Antibody variants against the cytochrome c oxidase copper chaperone

An arginine stood out in the binding site on this eukaryotic cytochrome c oxidase copper chaperone, in a loop just ahead of an isoleucine and two adjacent cysteines. The binder was an antibody Fv, numbered here sequentially along each chain. All structures and binding outcomes came from computational prediction, and none was measured in an experiment.

Target: MAGKEPTSTKANGTEGPVLGKSGKRICCSCPTTKKARDLCVVNKGEDHCKDVIEAHKACLRSEGFTVK

Starting design: VH: QVQLVQSGAEVKKPGSSVKVSCKASGGSRTFVLELYSWVRQAPGQGLEWMGGILPILDLDNYAQKFQGRVTITADESTSTAYMELSSLRSEDTAVYYCARETDTDTLDVWGQGTTVTVSS VL: DIQMTQSPSSVSTSVGDRVTITCRASQDIDINLAWYQQKPGKAPKLLIYDASTLQSGVPSRFSGSGSGTDFTLTISTLQPEDFATYYCQQDLGLPLTFGGGTKVDIK

Predicted structure:
């Protein structure tokens, strides 16, 4: 986070910052919840992982990302 | 290891559209978790990022230059990403690559490229 | 957009030579810099990420250095298979942007 603020760049009309508070892009932010989500999806398939997917999205929102 | 296999070469007329496919093999459940980007290269020119998609977040982004002409989509059931470019012009003649972004934020797996030629 | 300026645009050189390619970012990108090798008719191949980390399977004669705005790719002892075009690319922000490329040709 080191004092870096989120920057917002609209490439497709999508709102939200390019970088989260941690200075990482959305693909790579929130590593703990991302790992939990990824493990669940690999083992059980996306449809059986709604709780861990939503937990990761909540973390992404706390990083400043706009996530549905 | 995942491989990206793209659809074959296309010859198109100005004003038409092209849709290029990019099938990810070797990781059916992991497809939705990966970011897929599209990069093009005109003859004798450098590399130009067009946009990308992260299916599990339903998130697509586009370079401003292509906004309004490019649509990037994904079909989870076939592990295939698509890039559609409309209103083609001769300047759109290029090789179009799909590439997967890794945990290292780099494009480590690339498709073989799809040549699109736009001519009268 | 973050502009990447790469130099030289081409170099003529011989097997066994040391080759140095530079890349400058229009703003501080920390270590968010990758290097790619591309041979004619082929897709780019990732060589180096995070400015200095070798991708798996890349020979140790390739090295990267730098941070902030100034970056260098070095080939310590050029091999015949290293004649190619090299690109830098920043991955700090969108759009992802590439340098203009450096063509390394046989003298």
């Amino acid at each position: 986070m080191a004092g870096k603020e989120p920057t917002s760049t609209k490439a497709n009309g999508t709102e939200g910052p390019v970088l989260g508070k941690s200075g990482k892009r959305i693909c790579c932010s929130c590593p703990t919840t991302k790992k939990a989500r990824d493990l669940c999806v690999v083992n059980k398939g996306e449809d059986h992982c709604k709780d861990v997917i939503e937990a990761h999205k909540a973390c992404l929102r706390s990083e400043g990302f706009t996530v549905k | 290891q995942v491989q990206l296999v793209q659809s074959g070469a296309e010859v198109k007329k100005p004003g038409s559209s092209v849709k290029v496919s990019c099938k990810a093999s070797g990781g059916s459940r992991t497809f939705v978790l990966e970011l897929y980007s599209w990069v093009r290269q005109a003859p004798g020119q450098g590399l130009e990022w067009m946009g990308g998609i992260l299916p599990i977040l339903d998130l697509d982004n586009y370079a401003q230059k292509f906004q309004g002409r490019v649509t990037i989509t994904a079909d989870e059931s076939t592990s295939t990403a698509y890039m559609e470019l409309s209103s083609l012009r001769s300047e759109d003649t290029a090789v179009y690559y799909c590439a997967r972004e890794t945990d290292t934020d780099t494009l480590d797996v690339w498709g073989q490229g799809t040549t699109v030629t736009v001519s009268s | 957009d973050i502009q990447m300026t790469q130099s030289p645009s081409s170099v003529s050189t011989s097997v066994g030579d040391r080759v140095t390619i530079t890349c400058r970012a229009s703003q501080d990108i920390d270590i968010n810099l990758a290097w790619y090798q591309q041979k004619p008719g082929k897709a780019p191949k990732l060589l180096i990420y995070d400015a200095s980390t070798l991708q798996s399977g890349v020979p140790s004669r390739f090295s990267g250095s730098g941070s902030g705005t100034d970056f260098t790719l070095t080939i310590s002892t050029l091999q015949p298979e290293d004649f190619a075009t090299y690109y830098c690319q920043q991955d700090l922000g969108l759009p992802l942007t590439f340098g203009g490329g450096t063509k390394v040709d046989i003298k």

At the start, heavy Glu101 formed a salt bridge with that arginine, target Arg25, and heavy Asp103 formed another with target Lys34. Heavy Leu57 lay against target Ile26, Lys57 and Leu60, heavy Ile56 against target Arg37 and Ile53, and heavy Leu33 against target Asp38 and Val41. Heavy Arg29 hydrogen-bonded to the backbone of target Val42 and Asn43, while light Leu92 met target Leu19. Each variant was built from and compared with the best design so far, called the parent.

Variant 1. Heavy Asn61Asp, Thr102Asp and Asp103Gln together performed on a par with the parent in silico and were not kept. Gln103 gave up the salt bridge to target Lys34 and only brushed Asp38. Heavy position 61 traded faint contacts with target Ala11, Asn12 and Thr14 for one with Lys10, and heavy 102 lost its light touch on target Cys28. The salt bridge seemed dispensable, unless the other replacements compensated.

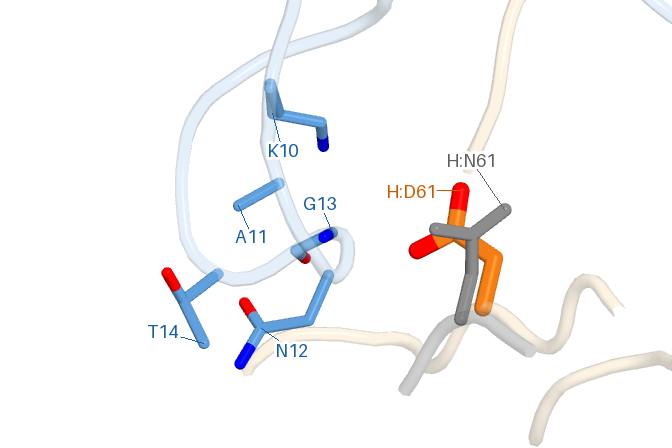
Heavy Asn61Asp is shown near target Lys10 to Thr14, with the old side chain gray, the new one orange and the target's residues blue. In every panel, a dashed line is a polar contact in that particular model; the description keeps to bonds found in a majority of the models.

Variant 2. Heavy Thr30Val made no appreciable difference in silico, and the parent stayed. Exchanging a hydroxyl for a methyl turned a glancing contact with target Val42 into nonpolar packing. The pose also shifted, which may have offset any benefit.

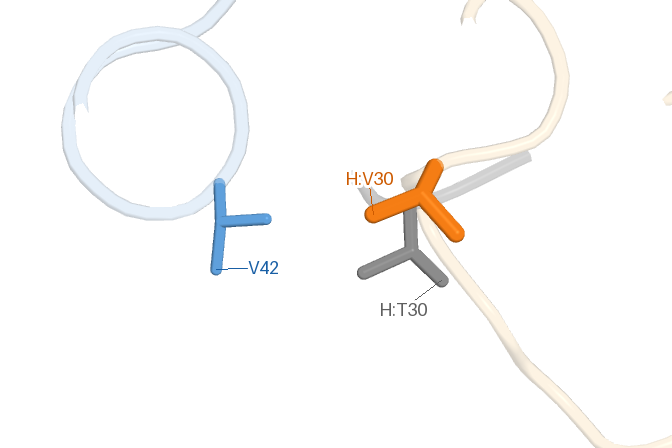
Heavy Thr30Val is shown beside target Val42.

Variant 3. Light Gly93Ile underperformed in silico and was dropped. The glycine had just reached target Val18, and with isoleucine the complex could not be placed reliably. This CDR-L3 position may have lacked room for a branched side chain, or needed the backbone freedom of glycine.

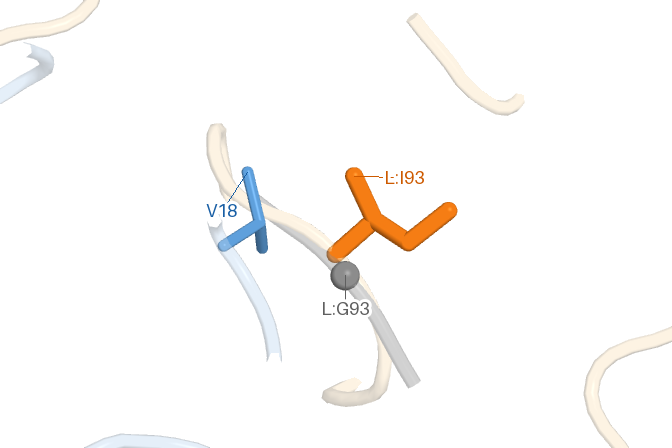
Light Gly93Ile is shown beside target Val18.

Variant 4. With heavy Glu101Leu and light Leu96Tyr, the design underperformed by a wide margin in silico and was discarded. No dependable pose emerged. Leucine could not reproduce the glutamate's salt bridge to target Arg25, and tyrosine added bulk where light Leu96 had skimmed the same arginine. Either change could have been responsible.

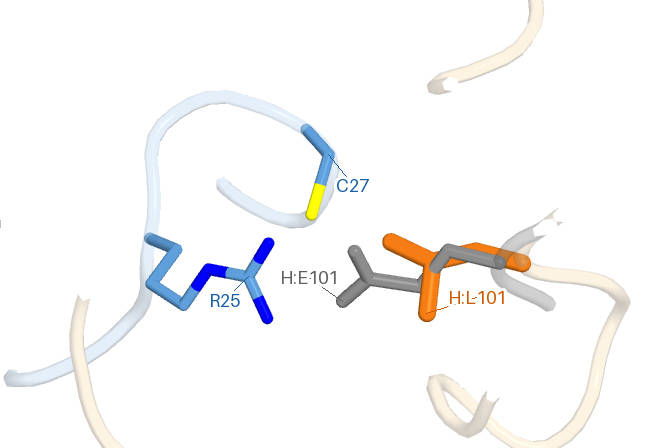
Heavy Glu101Leu is shown with target Arg25 and Cys27, the variant laid onto the parent's pose.

Variant 5. Heavy Val32Lys, Leu33Pro and Leu57Asp severely underperformed in silico, leaving the parent in place. The binding mode became uncertain. Aspartate put a charge where leucine had covered target Ile26, Lys57 and Leu60, and proline constrained the loop that had rested on target Asp38 and Val41. Heavy Val32 had only grazed target Val41 and Glu46. Lost nonpolar packing was a plausible cause, though no replacement was isolated.

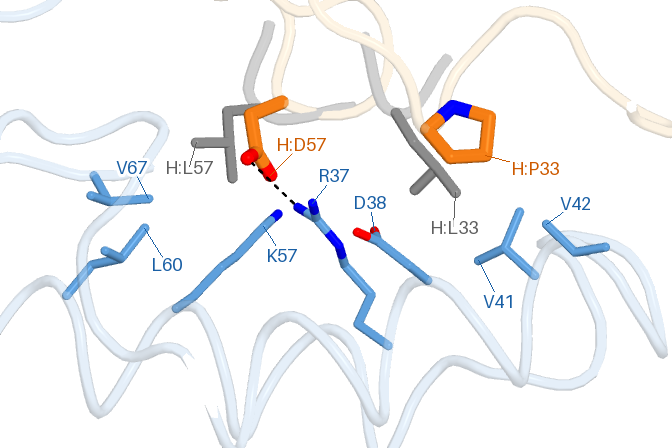
Heavy Leu57Asp and Leu33Pro are shown with target Arg37, Asp38, Val41, Val42, Lys57, Leu60 and Val67.

Variant 6. Heavy Asp105Ala outperformed the parent in silico and took its place. The aspartate had pressed against target Cys28, whereas alanine lightly touched Cys28 and Arg25, and light Leu94 now packed on that arginine. A carboxylate is costly to withdraw from water, so a small neutral side chain may have suited this spot better.

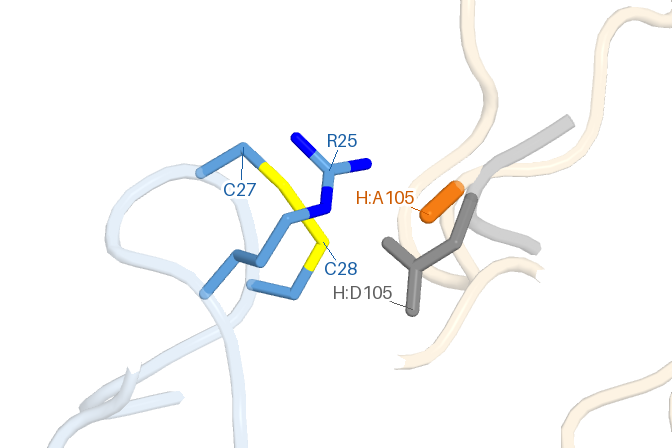
Heavy Asp105Ala is shown with target Arg25, Cys27 and Cys28.

Variant 7. Combining heavy Leu57Ser with light Ile29Val and Gly93Ser gave a design that greatly underperformed in silico and was set aside. It had no trustworthy pose. Serine was too short and polar to replace the leucine against target Ile26, Lys57 and Leu60. Light Ile29 had made no lasting contact, but light Gly93, near target Val18 and Arg25, had already proved sensitive, so heavy 57 could not take the blame alone.

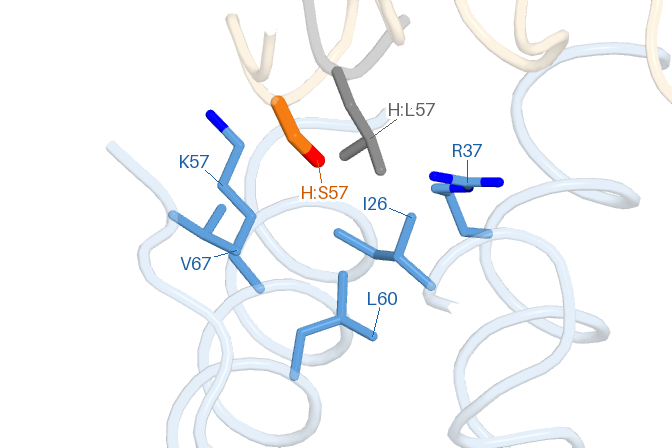
Heavy Leu57Ser is shown with target Ile26, Arg37, Lys57, Leu60 and Val67.

Variant 8. Light Asn32Phe and Leu92Phe underperformed in silico, and neither was retained. Phe92 kept the contact with target Leu19 and also reached Lys4, while light position 32 stayed clear of the target. Light Leu94 lost its packing on target Arg25, suggesting that the added bulk disturbed CDR-L3.

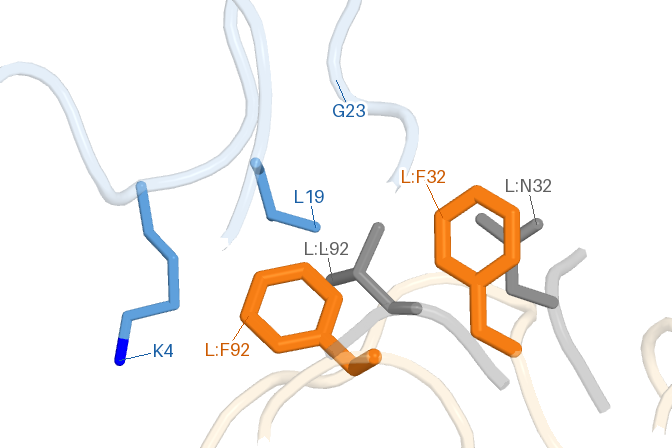
Light Leu92Phe and Asn32Phe are shown with target Lys4, Leu19 and Gly23.

Variant 9. Heavy Ser28Gly with light Ile29Thr and Leu94Phe roughly matched the parent in silico and did not displace it. The first two positions had no stable target contact before or after. Phe94 only brushed target Val18 and Arg25, where leucine had packed on the arginine, and heavy Arg29 gained contact with target Val41. The larger ring offered no evident advantage.

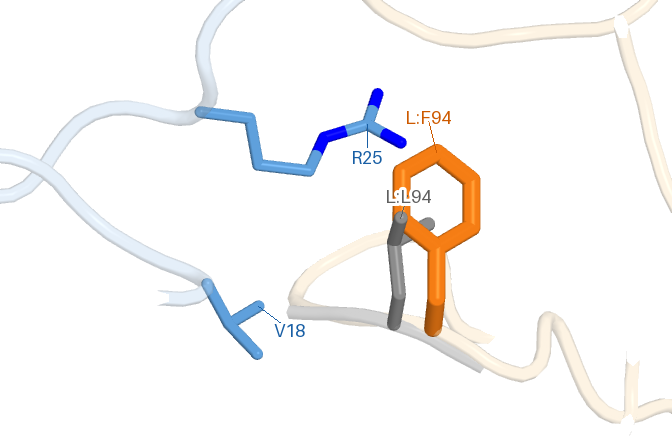
Light Leu94Phe is shown with target Val18 and Arg25.

Variant 10. The pairing of heavy Glu101Tyr and light Asp91Val underperformed in silico and went no further. Tyrosine lay against target Arg25 in place of the salt bridge. Light 91 went from a faint contact to a backbone hydrogen bond with the arginine, while light Leu94 lost its hold on it. Together with variant 4, this suggested that packing was a poor substitute for the charge at heavy 101.

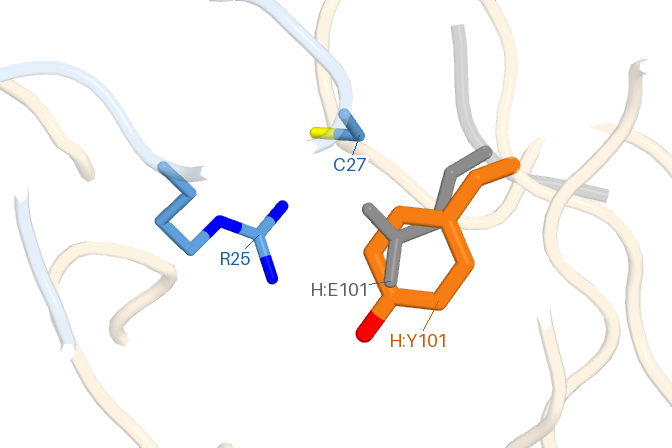
Heavy Glu101Tyr is shown with target Arg25 and Cys27.

Variant 11. Heavy Asn61Phe, light Leu94Gln and light Leu96Gln together outperformed the parent in silico, and all were carried forward. Asn61 had scarcely reached target Ala11, but phenylalanine packed against Ile26, a natural nonpolar partner. Light 94 moved from target Arg25 to Val18, and light 96 remained at the fringe of Arg25. The aromatic contact was an attractive explanation, although the glutamines may have contributed.

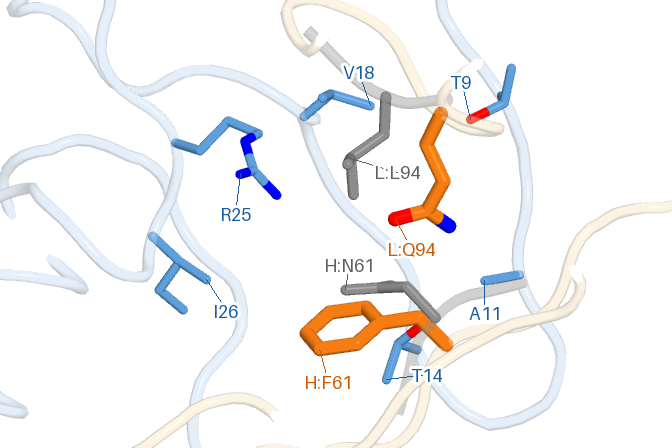
Light Leu94Gln and heavy Asn61Phe are shown with target Thr9, Ala11, Thr14, Val18, Arg25 and Ile26.

Variant 12. Heavy Phe61Asn, heavy Ala105Asp and light Gln94Leu, all returns to starting residues, underperformed in silico and were rejected. Asn61 left target Ile26 for a slight contact with Lys10, and Leu94 loosened from target Val18. In the shifted pose, heavy Leu59 took up Ile26, heavy Arg29 withdrew from target Lys44 and Gly45, and heavy Asp103 moved away from the like charge of target Asp38. Asp105 formed a salt bridge with target Arg25, which apparently did not repay the losses.

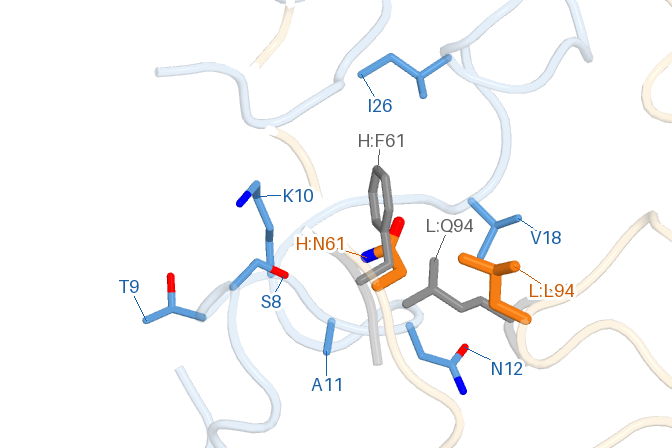
Light Gln94Leu and heavy Phe61Asn are shown with target Ser8 to Asn12, Val18 and Ile26.

Variant 13. The design carrying heavy Glu34Lys and light Asp91Asn outperformed in silico and became the parent. Heavy 34 had no steady target contact in either form. Light 91 kept the backbone hydrogen bond to target Arg25 already present in the parent, and light Gln96 closed onto that arginine. Both replacements made the binder less negative, but the contacts did not reveal which mattered.

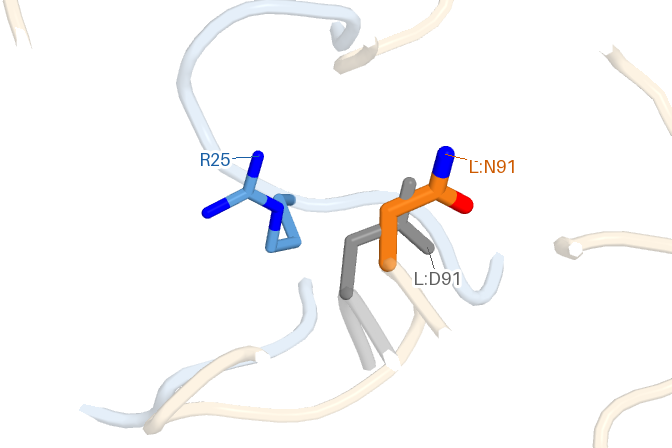
Light Asp91Asn is shown beside target Arg25.

Variant 14. Heavy Leu35Ala with light Asn32Phe underperformed in silico, so the parent stood. Alanine lost the leucine's slight contact with target Cys27, Phe32 again found no stable partner, and light Gln94 came off target Val18. The effect was probably indirect, perhaps through weaker support for the binding loops.

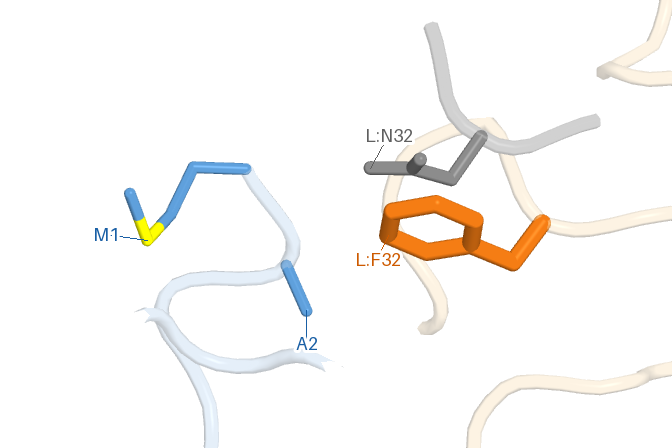
Light Asn32Phe is shown with target Met1 and Ala2.

Variant 15. Heavy Phe61Ser, light Gln94Leu and light Pro95Thr underperformed as a set in silico and were not adopted. The pose moved, with Ser61 hydrogen-bonding to target Asn12 instead of covering Ile26, and Leu94 leaving Val18 for Ile26. Thr95 grazed target Asn12, where proline had made no regular contact. At target Arg25, heavy Ala105 gained packing and light Gln96 lost it. As in variant 12, giving up both Phe61 and Gln94 accompanied a decline.

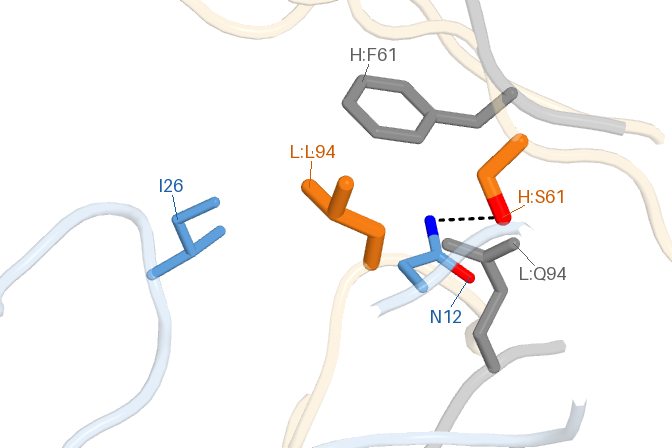
Heavy Phe61Ser and light Gln94Leu are shown with target Asn12 and Ile26, the old binder laid onto the new pose.

Variant 16. Heavy Leu59Tyr and Asp60Thr finished about level with the parent in silico and were not kept. Tyrosine packed on target Thr14 and Ile26, where leucine had skimmed Ile26 and Thr66. Thr60 exchanged a backbone hydrogen bond with target Gly13 for bonds to Asn12 and Thr14, while light Gln96 slipped off target Arg25. Ordering a probably flexible loop may have cost as much as the new bonds returned.

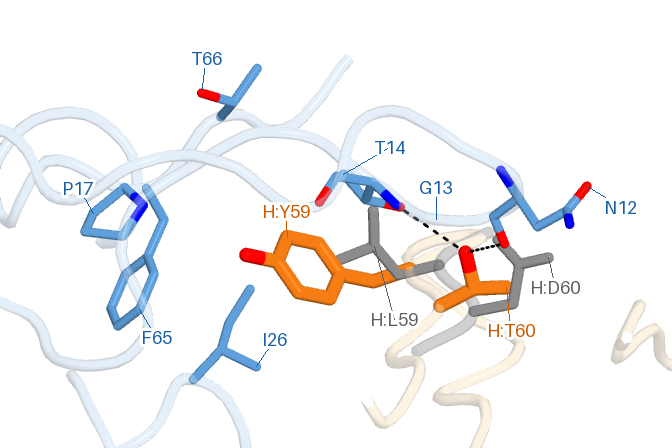
Heavy Asp60Thr and Leu59Tyr are shown with target Asn12, Gly13, Thr14, Pro17, Ile26, Phe65 and Thr66.

Variant 17. Heavy Leu59Ile left performance essentially unchanged in silico, and leucine remained. Isoleucine kept the marginal contacts with target Ile26 and Thr66 and added one with Val67, while light Gln96 lost its packing on target Arg25. This peripheral position appeared tolerant of different hydrophobic shapes.

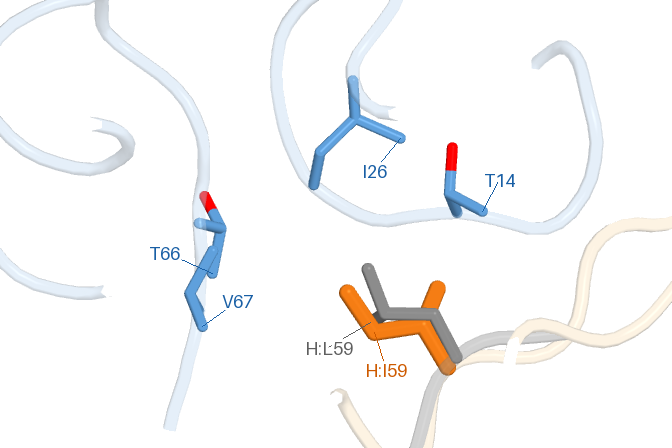
Heavy Leu59Ile is shown with target Thr14, Ile26, Thr66 and Val67.

Variant 18. Heavy Ile56Leu, heavy Asp60Asn and light Asn91Ser underperformed in silico and were discarded. Leu56 still packed on target Arg37, Glu46 and Ile53, and Asn60 preserved the backbone bond to target Gly13. The visible loss was the backbone hydrogen bond from light 91 to target Arg25. Serine may have altered the loop's shape, though the heavy replacements could not be excluded.

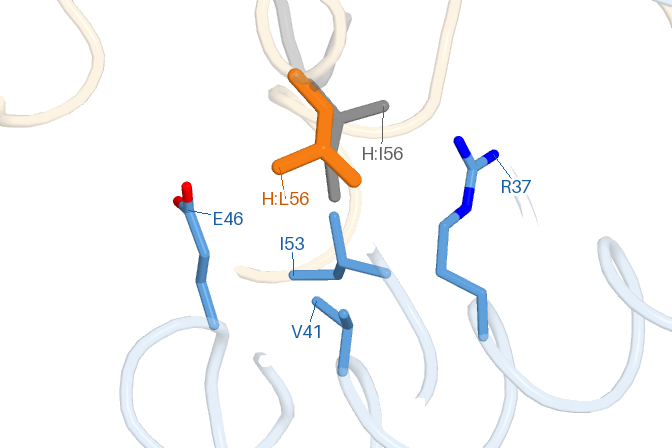
Heavy Ile56Leu is shown with target Arg37, Val41, Glu46 and Ile53.

The best design overall was variant 13, which carried heavy Glu34Lys, Asn61Phe and Asp105Ala with light Asp91Asn, Leu94Gln and Leu96Gln. It far outperformed the starting design in silico, and its interface was predicted with moderate confidence.

Final design: VH: QVQLVQSGAEVKKPGSSVKVSCKASGGSRTFVLKLYSWVRQAPGQGLEWMGGILPILDLDFYAQKFQGRVTITADESTSTAYMELSSLRSEDTAVYYCARETDTATLDVWGQGTTVTVSS VL: DIQMTQSPSSVSTSVGDRVTITCRASQDIDINLAWYQQKPGKAPKLLIYDASTLQSGVPSRFSGSGSGTDFTLTISTLQPEDFATYYCQQNLGQPQTFGGGTKVDIK

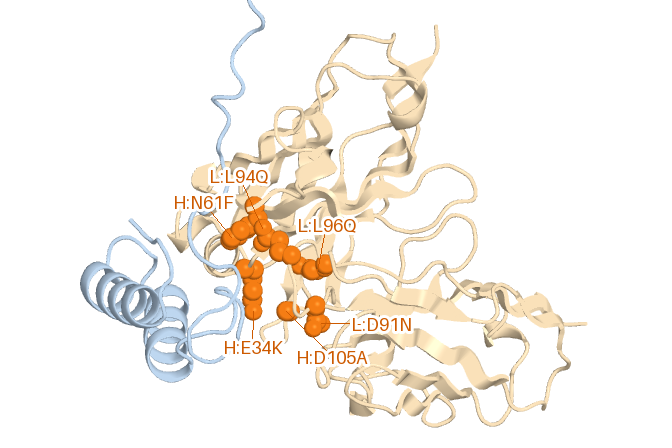
The whole final complex is shown with the target pale blue, the binder pale orange and the side chains that differ from the start as orange spheres.

The predictions favored a binder that surrounded target Arg25, with an acidic side chain at heavy 101, a backbone hydrogen bond from light Asn91 and glutamine at light 96. Nearby they preferred a small neutral residue at heavy 105, the only gain traced to a single replacement. At target Ile26 they favored hydrophobic cover from heavy Leu57, which also reached Lys57 and Leu60, and from heavy Phe61. Light Leu92 and Gln94 covered target Leu19 and Val18, and heavy Leu33 and Ile56 packed against the target's helices.

Heavy Arg29 on the backbone of target Val42 and Asn43, and a salt bridge from heavy Asp58 to target Lys68, also featured in the final model, but neither residue was varied. Nor was heavy Glu76, which remained close to the like-charged target Glu46. The bridge from heavy Asp103 to target Lys34 looked less essential.

The predictions argued against isoleucine in place of light Gly93 and, on evidence from combined replacements, against polar residues at heavy 57, loss of the charge at heavy 101 and phenylalanine at light 32. Extra contacts from heavy 30, 59 and 60 brought no clear gain in predicted binding.